User: The target is a two-component system response regulatory protein from Flavobacterium.

Target sequence: MNKKRVLYIEDDETLAFLTADNLEQYFDVTHCNNGQNGFDTFCKDTFDIVVLDIMLPDMDGFEIAENIRKKNQEIPIIFLSAKTMKEDRIKGLKLGADDYLVKPYSIEELILKIEVFLTRSQKTAEKPLKKVYEFGNFTFEPENYLIKNKDSKTTLTEREAQLLKLFLDHPNTVLKREKILMELWGSDDYFLGRSLDVFISRLRKIIKEEPNFAIENIPRVGFKWVSE

Starting nanobody, numbered sequentially along the chain: QVQLVESGGGLVQAGGSLRLSCAASGFTDSFYVMWWYRQAPGKEREWVAAITSKRGKTWYADSVKGRFTISRDNAKNTVYLQMNSLKPEDTAVYYCNVNIFDEYLQYDSYWGQGTQVTVSA

In silico complex, binder last:
């Protein structure tokens, strides 16, 4: 009854059929073979995660992700990309994708990636006591993916909220890159090590209105949440 | 060496039935997808049905849903296409195809030589 619902958008029918068949052991999978049908399906149904090939015949996978983000800022999106598309991976993360899985990958790697995002959502739901963080003029509600001050509200992706929460739980402490990757992604071998830098950059933009707080880069080691 | 041999084609009147067979050899215990394709004169080759290894999930093109059934016999390493309620537009050469995957979801594709199905009005 409670299988999580995966929207899988992939134009290679041979790959898609095998992949979907294997994913169906664990998830309720809907496969679409092009971008427009994928987006239309997203709009007609409810899904827990989107797995999306960047290279589609009718439209750019980044365009689909952007359109999904206009309608749902919280749903996890995992891009499937070729290794030679470094610029596309960075572009996708800037557009709010939560993760990349670089080809070649195995079915097991894909299942584990999906489970990481879905398991974190369940753990949050099991702890009904809300923790609200306050720093400067901001109020941060990690359970609601929301950061606000008196003049503005910003909805965070799940990953952005988790990263900010991790920093706020360890103020003025150097967090090693490997530790952050293990806490948020369950692996320290993540996306050529570049994806964390993108999320750090996103958080810096969100908090820049509070000059008393910063995320400090500790070269070759990690990052540190600092307060004055 | 991977080999695929189709059989069971022939001439049948509209509304009739045929069962195609594809005997496969040269691979075991692999992840793969078996397909039936067809190609009518002057048209591009199109897929009709597919079945996965191991769990045997099936897919069908809209033009054949409810009329065609793909199945497999793992002991004989053979895939079947049961074609019911045949129409003249089903007339084509029918091909068996297998895509055999490695552990990283890359695959090689192999084809049979085809079997003719002719449906008369």
């Amino acid at each position: 009854m409670n299988k999580k619902r995966v929207l899988y958008i992939e134009d290679d029918e041979t790959l898609a059929f095998l992949t979907a068949d294997n994913l169906e052991q664990y998830f309720d999978v809907t496969h679409c073979n092009n971008g427009q049908n994928g987006f239309d399906t997203f709009c007609k149904d409810t899904f827990d995660i989107v797995v999306l090939d960047i290279m589609l015949p009718d439209m750019d996978g980044f365009e689909i992700a952007e359109n999904i983000r206009k309608k749902n800022q919280e749903i996890p999106i995992i891009f499937l990309s070729a290794k030679t598309m470094k610029e596309d991976r960075i572009k996708g993360l800037k557009l709010g994708a939560d993760d990349y899985l670089v080809k070649p990958y195995s079915i097991e790697e894909l299942i584990l990636k999906i489970e990481v995002f879905l398991t974190r959502s369940q753990k949050t739901a099991e702890k009904p006591l809300k923790k609200v963080y306050e720093f400067g003029n901001f109020t941060f509600e990690p359970e609601n993916y929301l950061i606000k001050n008196k003049d503005s509200k910003t909805t965070l992706t799940e990953r952005e909220a988790q990263l900010l929460k991790l920093f706020l739980d360890h103020p003025n402490t150097v967090l090693k890159r490997e530790k952050i990757l293990m806490e948020l992604w369950g692996s320290d071998d993540y996306f050529l090590g570049r994806s964390l830098d993108v999320f750090i950059s996103r958080l810096r933009k969100i908090i820049k209105e509070e000059p008393n707080f910063a995320i400090e880069n500790i070269p070759r080691v990690g990052f540190k949440w600092v307060s004055e | 060496q991977v080999q695929l041999v189709e059989s069971g084609g022939g001439l049948v009147q509209a509304g009739g039935s045929l069962r195609l067979s594809c005997a496969a050899s040269g691979f075991t215990d692999s992840f793969y997808v078996m397909w039936w394709y067809r190609q009518a004169p002057g048209k591009e080759r199109e897929w009709v049905a597919a079945i996965t290894s191991k769990r045997g999930k099936t897919w069908y093109a809209d033009s054949v849903k409810g009329r065609f059934t793909i199945s497999r016999d793992n002991a004989k390493n053979t895939v079947y296409l049961q074609m019911n309620s045949l129409k003249p537009e089903d007339t084509a050469v029918y091909y068996c195809n297998v895509n055999i995957f490695d552990e990283y979801l890359q695959y090689d594709s192999y084809w049979g030589q085809g079997t003719q199905v002719t449906v008369s009005a």

Expert: All structures and binding effects here are predictions from modelled interfaces, not measurements.

User: Will the target be bound less tightly after p.Phe101Leu/p.Tyr104Leu?

Expert: Yes, less tightly, by prediction. In the binder's CDR3, Phe101 rests against target Thr14, Leu15 and Leu18, whereas leucine reaches only Leu18. Leu104 keeps target Pro104 but loses Tyr105. Binder Thr52 picks up Leu18, but the smaller side chains probably cover too little surface. Neither change can be blamed alone, and the starting design remains the parent.

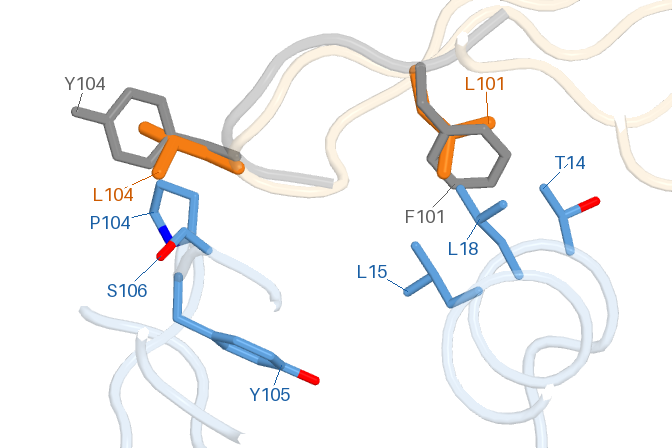
Binder p.Phe101Leu/p.Tyr104Leu near target Thr14, Leu15, Leu18, Pro104 and Tyr105, with old side chains gray, new ones orange and target residues blue. In every panel, a dashed line is a polar contact in that particular model; the description keeps to bonds found in a majority of the models.

User: Is binding gained or reduced with p.Tyr104Leu/p.Tyr107Phe?

Expert: Reduced, in the model. Binder Tyr107, also in CDR3, hydrogen-bonds to target Asp12 and lies against Asp12 and Thr14. Phenylalanine lacks the hydroxyl and keeps only Thr14. Leu104 meanwhile trades target Pro104 for Ser106. The lost hydrogen bond is a plausible cause, though this round doesn't isolate it. The parent stays.

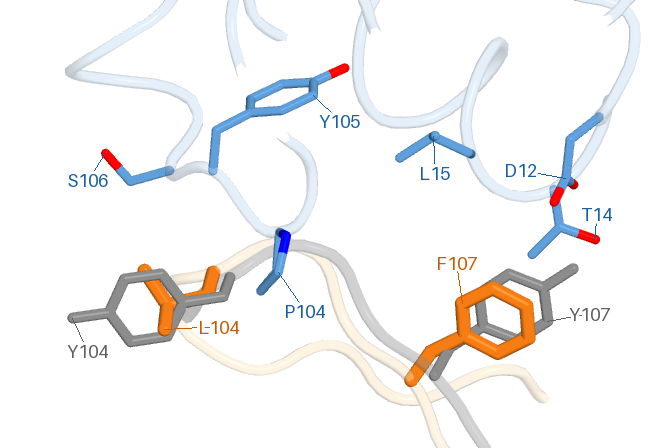
Binder p.Tyr104Leu/p.Tyr107Phe near target Asp12, Thr14, Pro104, Tyr105 and Ser106.

User: How would binding shift if the binder took on p.Tyr107Val?

Expert: It is predicted to weaken greatly, so the change is dropped. No reliable bound arrangement emerges, leaving no new contacts to inspect. Valine presumably can neither reach target Asp12 nor cover Thr14 as the ring does.

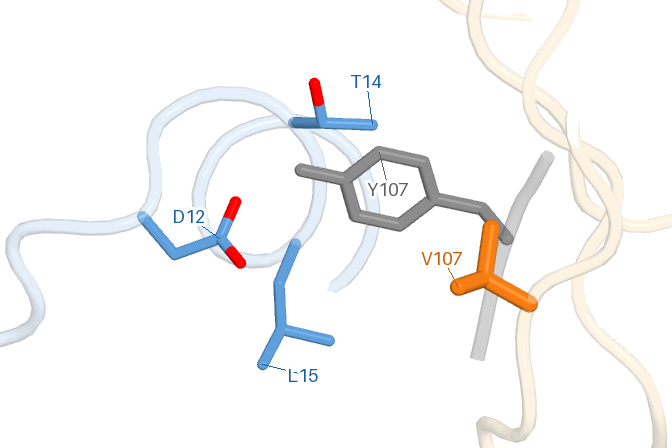
Binder p.Tyr107Val near target Asp12, Thr14 and Leu15.

User: Does p.Lys57Arg/p.Tyr104Leu make the binder bind the target better?

Expert: Yes, predicted binding goes up, and this becomes the parent. In CDR2, Arg57 preserves lysine's salt bridge to target Glu24 and its contact with Asp21, though it no longer packs against Glu24. Leu104 touches target Pro104 and Tyr105, just as tyrosine does. Framework Trp47 gains a hydrogen bond to target Glu13, which may help, but the gain can't be assigned to either change.

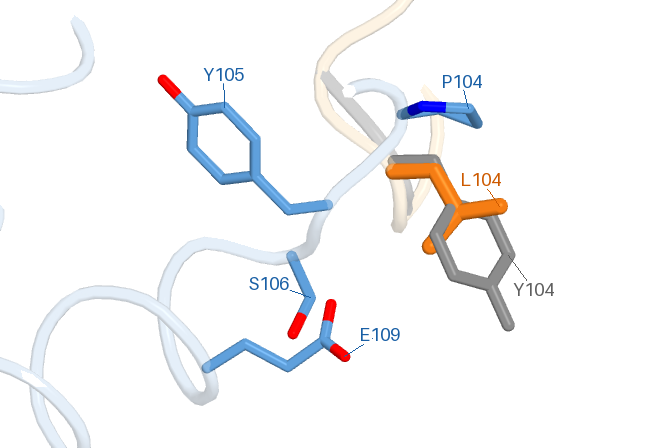
Binder p.Tyr104Leu near target Pro104, Tyr105 and Ser106.

User: Will the target be bound less tightly after p.Glu103Val/p.Leu104Ile?

Expert: Yes, the model expects a looser hold. CDR3 position 103 only grazes target Tyr105, Ser106 and Ile107, whether it is glutamate or valine. Ile104 keeps target Pro104 but loses Tyr105. Isoleucine branches closer to the backbone and may fit this loop less well, although removing the charge at 103 could also matter. Neither change is kept.

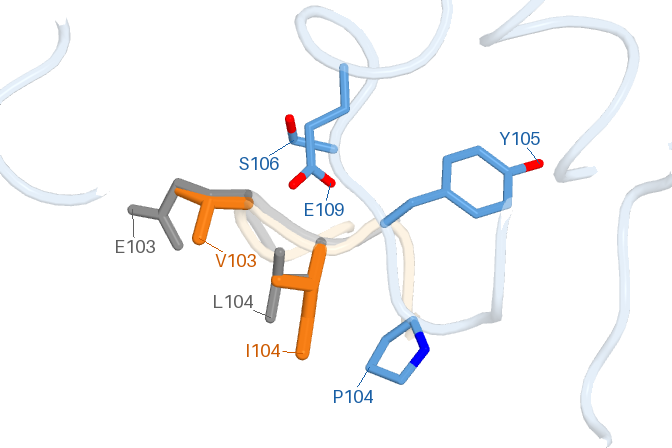
Binder p.Glu103Val/p.Leu104Ile near target Pro104, Tyr105 and Ser106.

User: Is binding gained or reduced with p.Tyr107Gly?

Expert: Sharply reduced, by prediction, and the parent stands. The model can't place this binder with confidence. Glycine removes both the ring against target Thr14 and the hydroxyl that bonds to Asp12. Taken with valine and phenylalanine, this suggests the site wants the whole tyrosine.

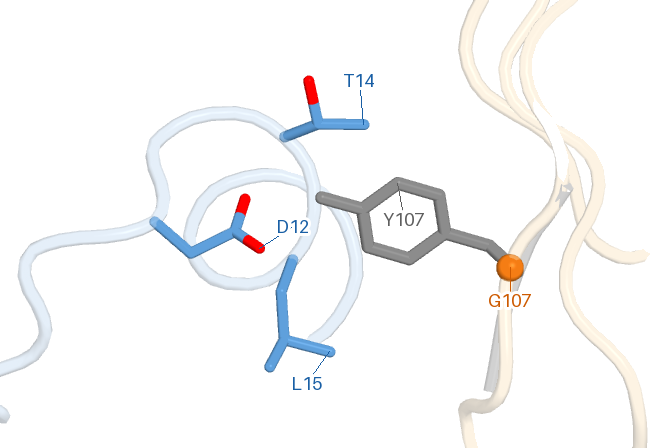
Binder p.Tyr107Gly near target Asp12, Thr14 and Leu15.

User: How would binding shift with p.Arg55Lys?

Expert: It would likely weaken a great deal, so arginine stays. In CDR2, Arg55 forms a salt bridge with target Asp21, hydrogen-bonds to its backbone and leans on Gln25. The lysine variant has no dependable pose. Positive charge alone seems insufficient; arginine's broad, flat tip can probably make several interactions at once that lysine's single amine cannot.

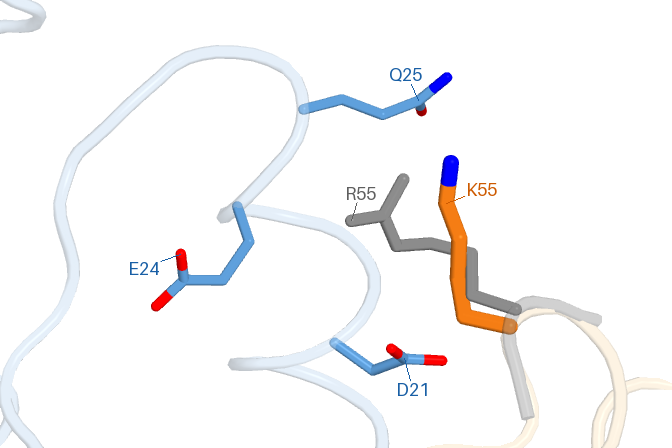
Binder p.Arg55Lys near target Asp21, Glu24 and Gln25.

User: Does p.Thr52Asp improve binding?

Expert: No, predicted binding is far worse, and the change is discarded. Binder Thr52, in CDR2, sits against target Asp21 and hydrogen-bonds to it. With aspartate, no convincing complex is found. It would replace a hydrogen-bond donor with a negative charge beside another, so repulsion is a likely explanation.

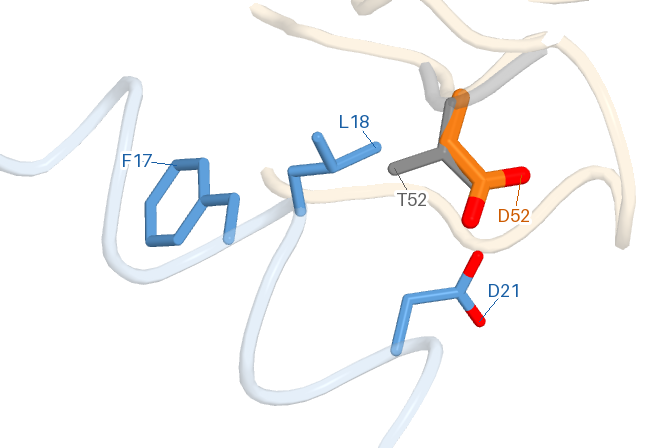
Binder p.Thr52Asp, laid onto the parent's pose, near target Phe17, Leu18 and Asp21.

User: Will the target be bound less tightly after p.Phe101Tyr?

Expert: Yes, much less tightly, according to the model, which settles on no trustworthy pose. Binder Phe101 covers a largely nonpolar patch of target Thr14, Leu15 and Leu18. An added hydroxyl may crowd that patch or be buried without a partner. The parent keeps phenylalanine.

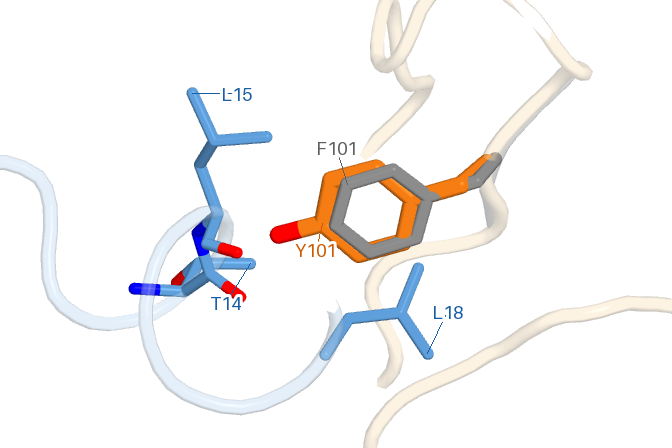
Binder p.Phe101Tyr, laid onto the parent's pose, near target Thr14, Leu15 and Leu18.

User: Is binding gained or reduced with p.Phe31Lys?

Expert: Gained, by prediction, making this the new parent. In CDR1, Phe31 touches target Leu18, and lysine does too, presumably through its carbon chain. The contacts don't explain the improvement, but they suggest that this position needs no aromatic ring.

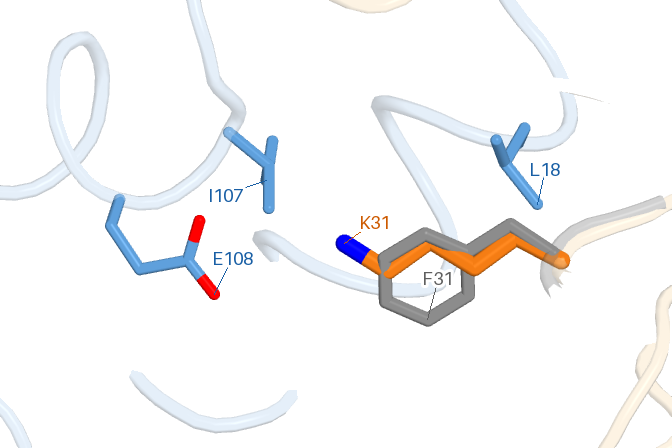
Binder p.Phe31Lys, with the old binder laid onto the new pose, near target Leu18, Ile107 and Glu108.

User: How would binding shift if the binder took on p.Arg57Lys?

Expert: It would probably not shift, so the parent retains Arg57. Both residues form the salt bridge to target Glu24, with lysine packing against Glu24 instead of Asp21. Binder Val33 and Trp35 gain interactions with target Thr14, while Trp47 loses Glu13 and Phe17. Either positive residue seems to serve here. That hints that Leu104 contributed to their earlier joint gain, though it is never tested alone.

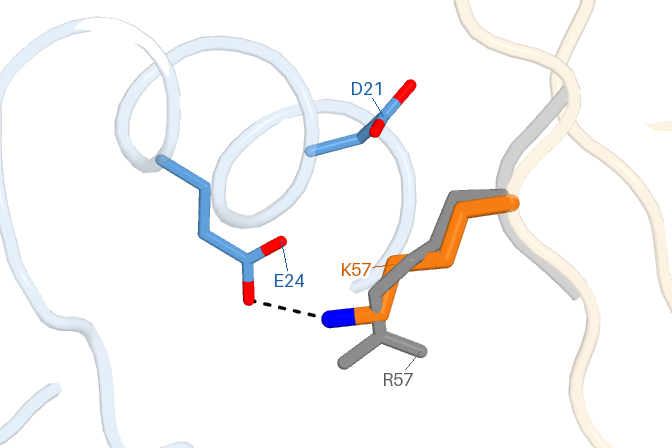
Binder p.Arg57Lys near target Asp21 and Glu24.

User: Does p.Phe101Leu by itself make binding better?

Expert: No, computed binding falls steeply, and the parent is unchanged. Leucine again keeps target Leu18 but loses Thr14 and Leu15. Binder Leu104 also slips off target Tyr105 and Ser106, and Val33 off Leu18. New contacts from binder Val33 and Trp35 to Thr14, and from Thr52 to Leu18, apparently don't compensate. The phenyl ring probably both fills this patch and steadies CDR3.

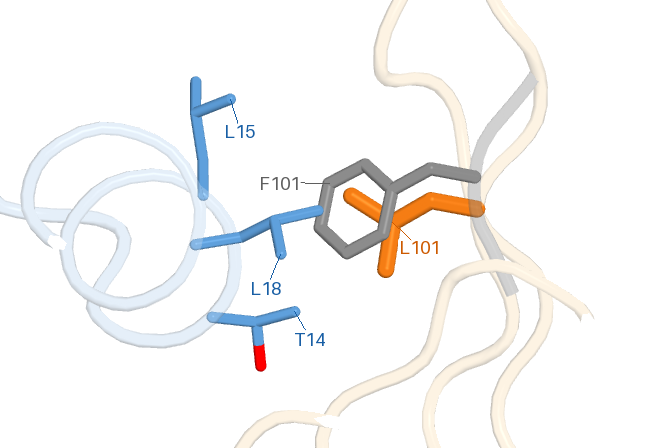
Binder p.Phe101Leu near target Thr14, Leu15 and Leu18.

User: Will the target be bound less tightly after p.Asn99Leu/p.Glu103Tyr?

Expert: Yes, far less tightly in the prediction, so both are dropped. In the parent's CDR3, Asn99 lies against target Thr14, and Glu103 just brushes Tyr105 and Ser106. The variant can't be positioned reliably. Leucine may be a poor neighbor for the threonine hydroxyl, or the bulky tyrosine may disturb the loop; this round can't separate the two.

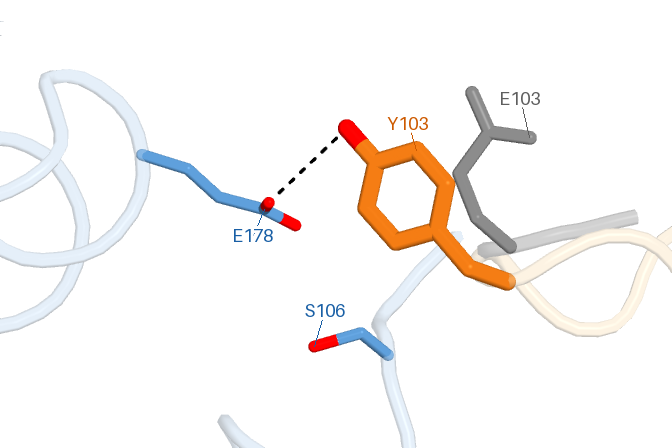
Binder p.Glu103Tyr near target Ser106 and Glu178.

User: Is binding gained or reduced with p.Lys31Glu?

Expert: Gained, the model predicts, and this becomes the parent. Glu31 keeps the contact with target Leu18 and adds a hydrogen bond to Asn22. Elsewhere, binder Val33 gains target Thr14, Trp35 swaps packing on Thr14 for a hydrogen bond, Thr52 gains Phe17, and Trp47 loses Glu13 and Phe17. Since both charges outperform phenylalanine, position 31 seems to suit a flexible side chain with a polar tip, and the Asn22 bond may give glutamate its edge.

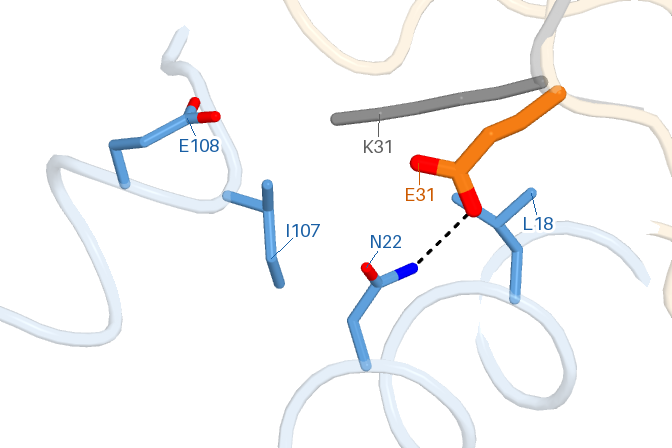
Binder p.Lys31Glu near target Leu18, Asn22, Ile107 and Glu108.

User: Which design is best overall?

Expert: The one carrying p.Phe31Glu/p.Lys57Arg/p.Tyr104Leu. It is predicted to bind far better than the start, with a confidently modelled interface.

Its sequence: QVQLVESGGGLVQAGGSLRLSCAASGFTDSEYVMWWYRQAPGKEREWVAAITSKRGRTWYADSVKGRFTISRDNAKNTVYLQMNSLKPEDTAVYYCNVNIFDELLQYDSYWGQGTQVTVSA

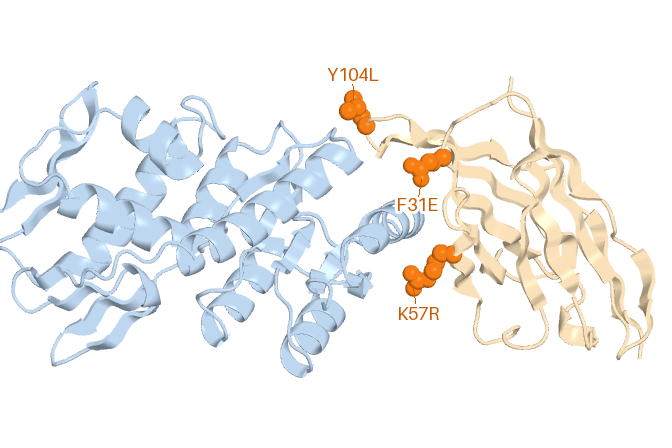
The whole final complex, with the target pale blue, the binder pale orange and side chains that differ from the start as orange spheres.

User: What does this target want from a binder?

Expert: The predictions favor nonpolar cover for the target helix bearing Thr14, Leu15, Phe17 and Leu18, with polar partners around it. Binder Phe101 is central, with leucine and tyrosine both poor substitutes. Binder Val33, Trp35, Ala50 and Trp59 also cover this helix, though they are never varied.

For the target's acidic residues, the models favor binder Tyr107 at Asp12, Thr52 and Arg55 at Asp21, and either arginine or lysine at position 57 for Glu24. Binder Glu31 does best of the residues tried beside target Leu18 and Asn22, while binder Leu104 and Leu105 lie along the target loop from Pro104 to Ser106.

They disfavor shrinking binder Tyr107, swapping Arg55 for lysine, and placing an acid at 52. The paired changes p.Glu103Val/p.Leu104Ile and p.Asn99Leu/p.Glu103Tyr are also best avoided, though which member of each pair does the harm is unresolved.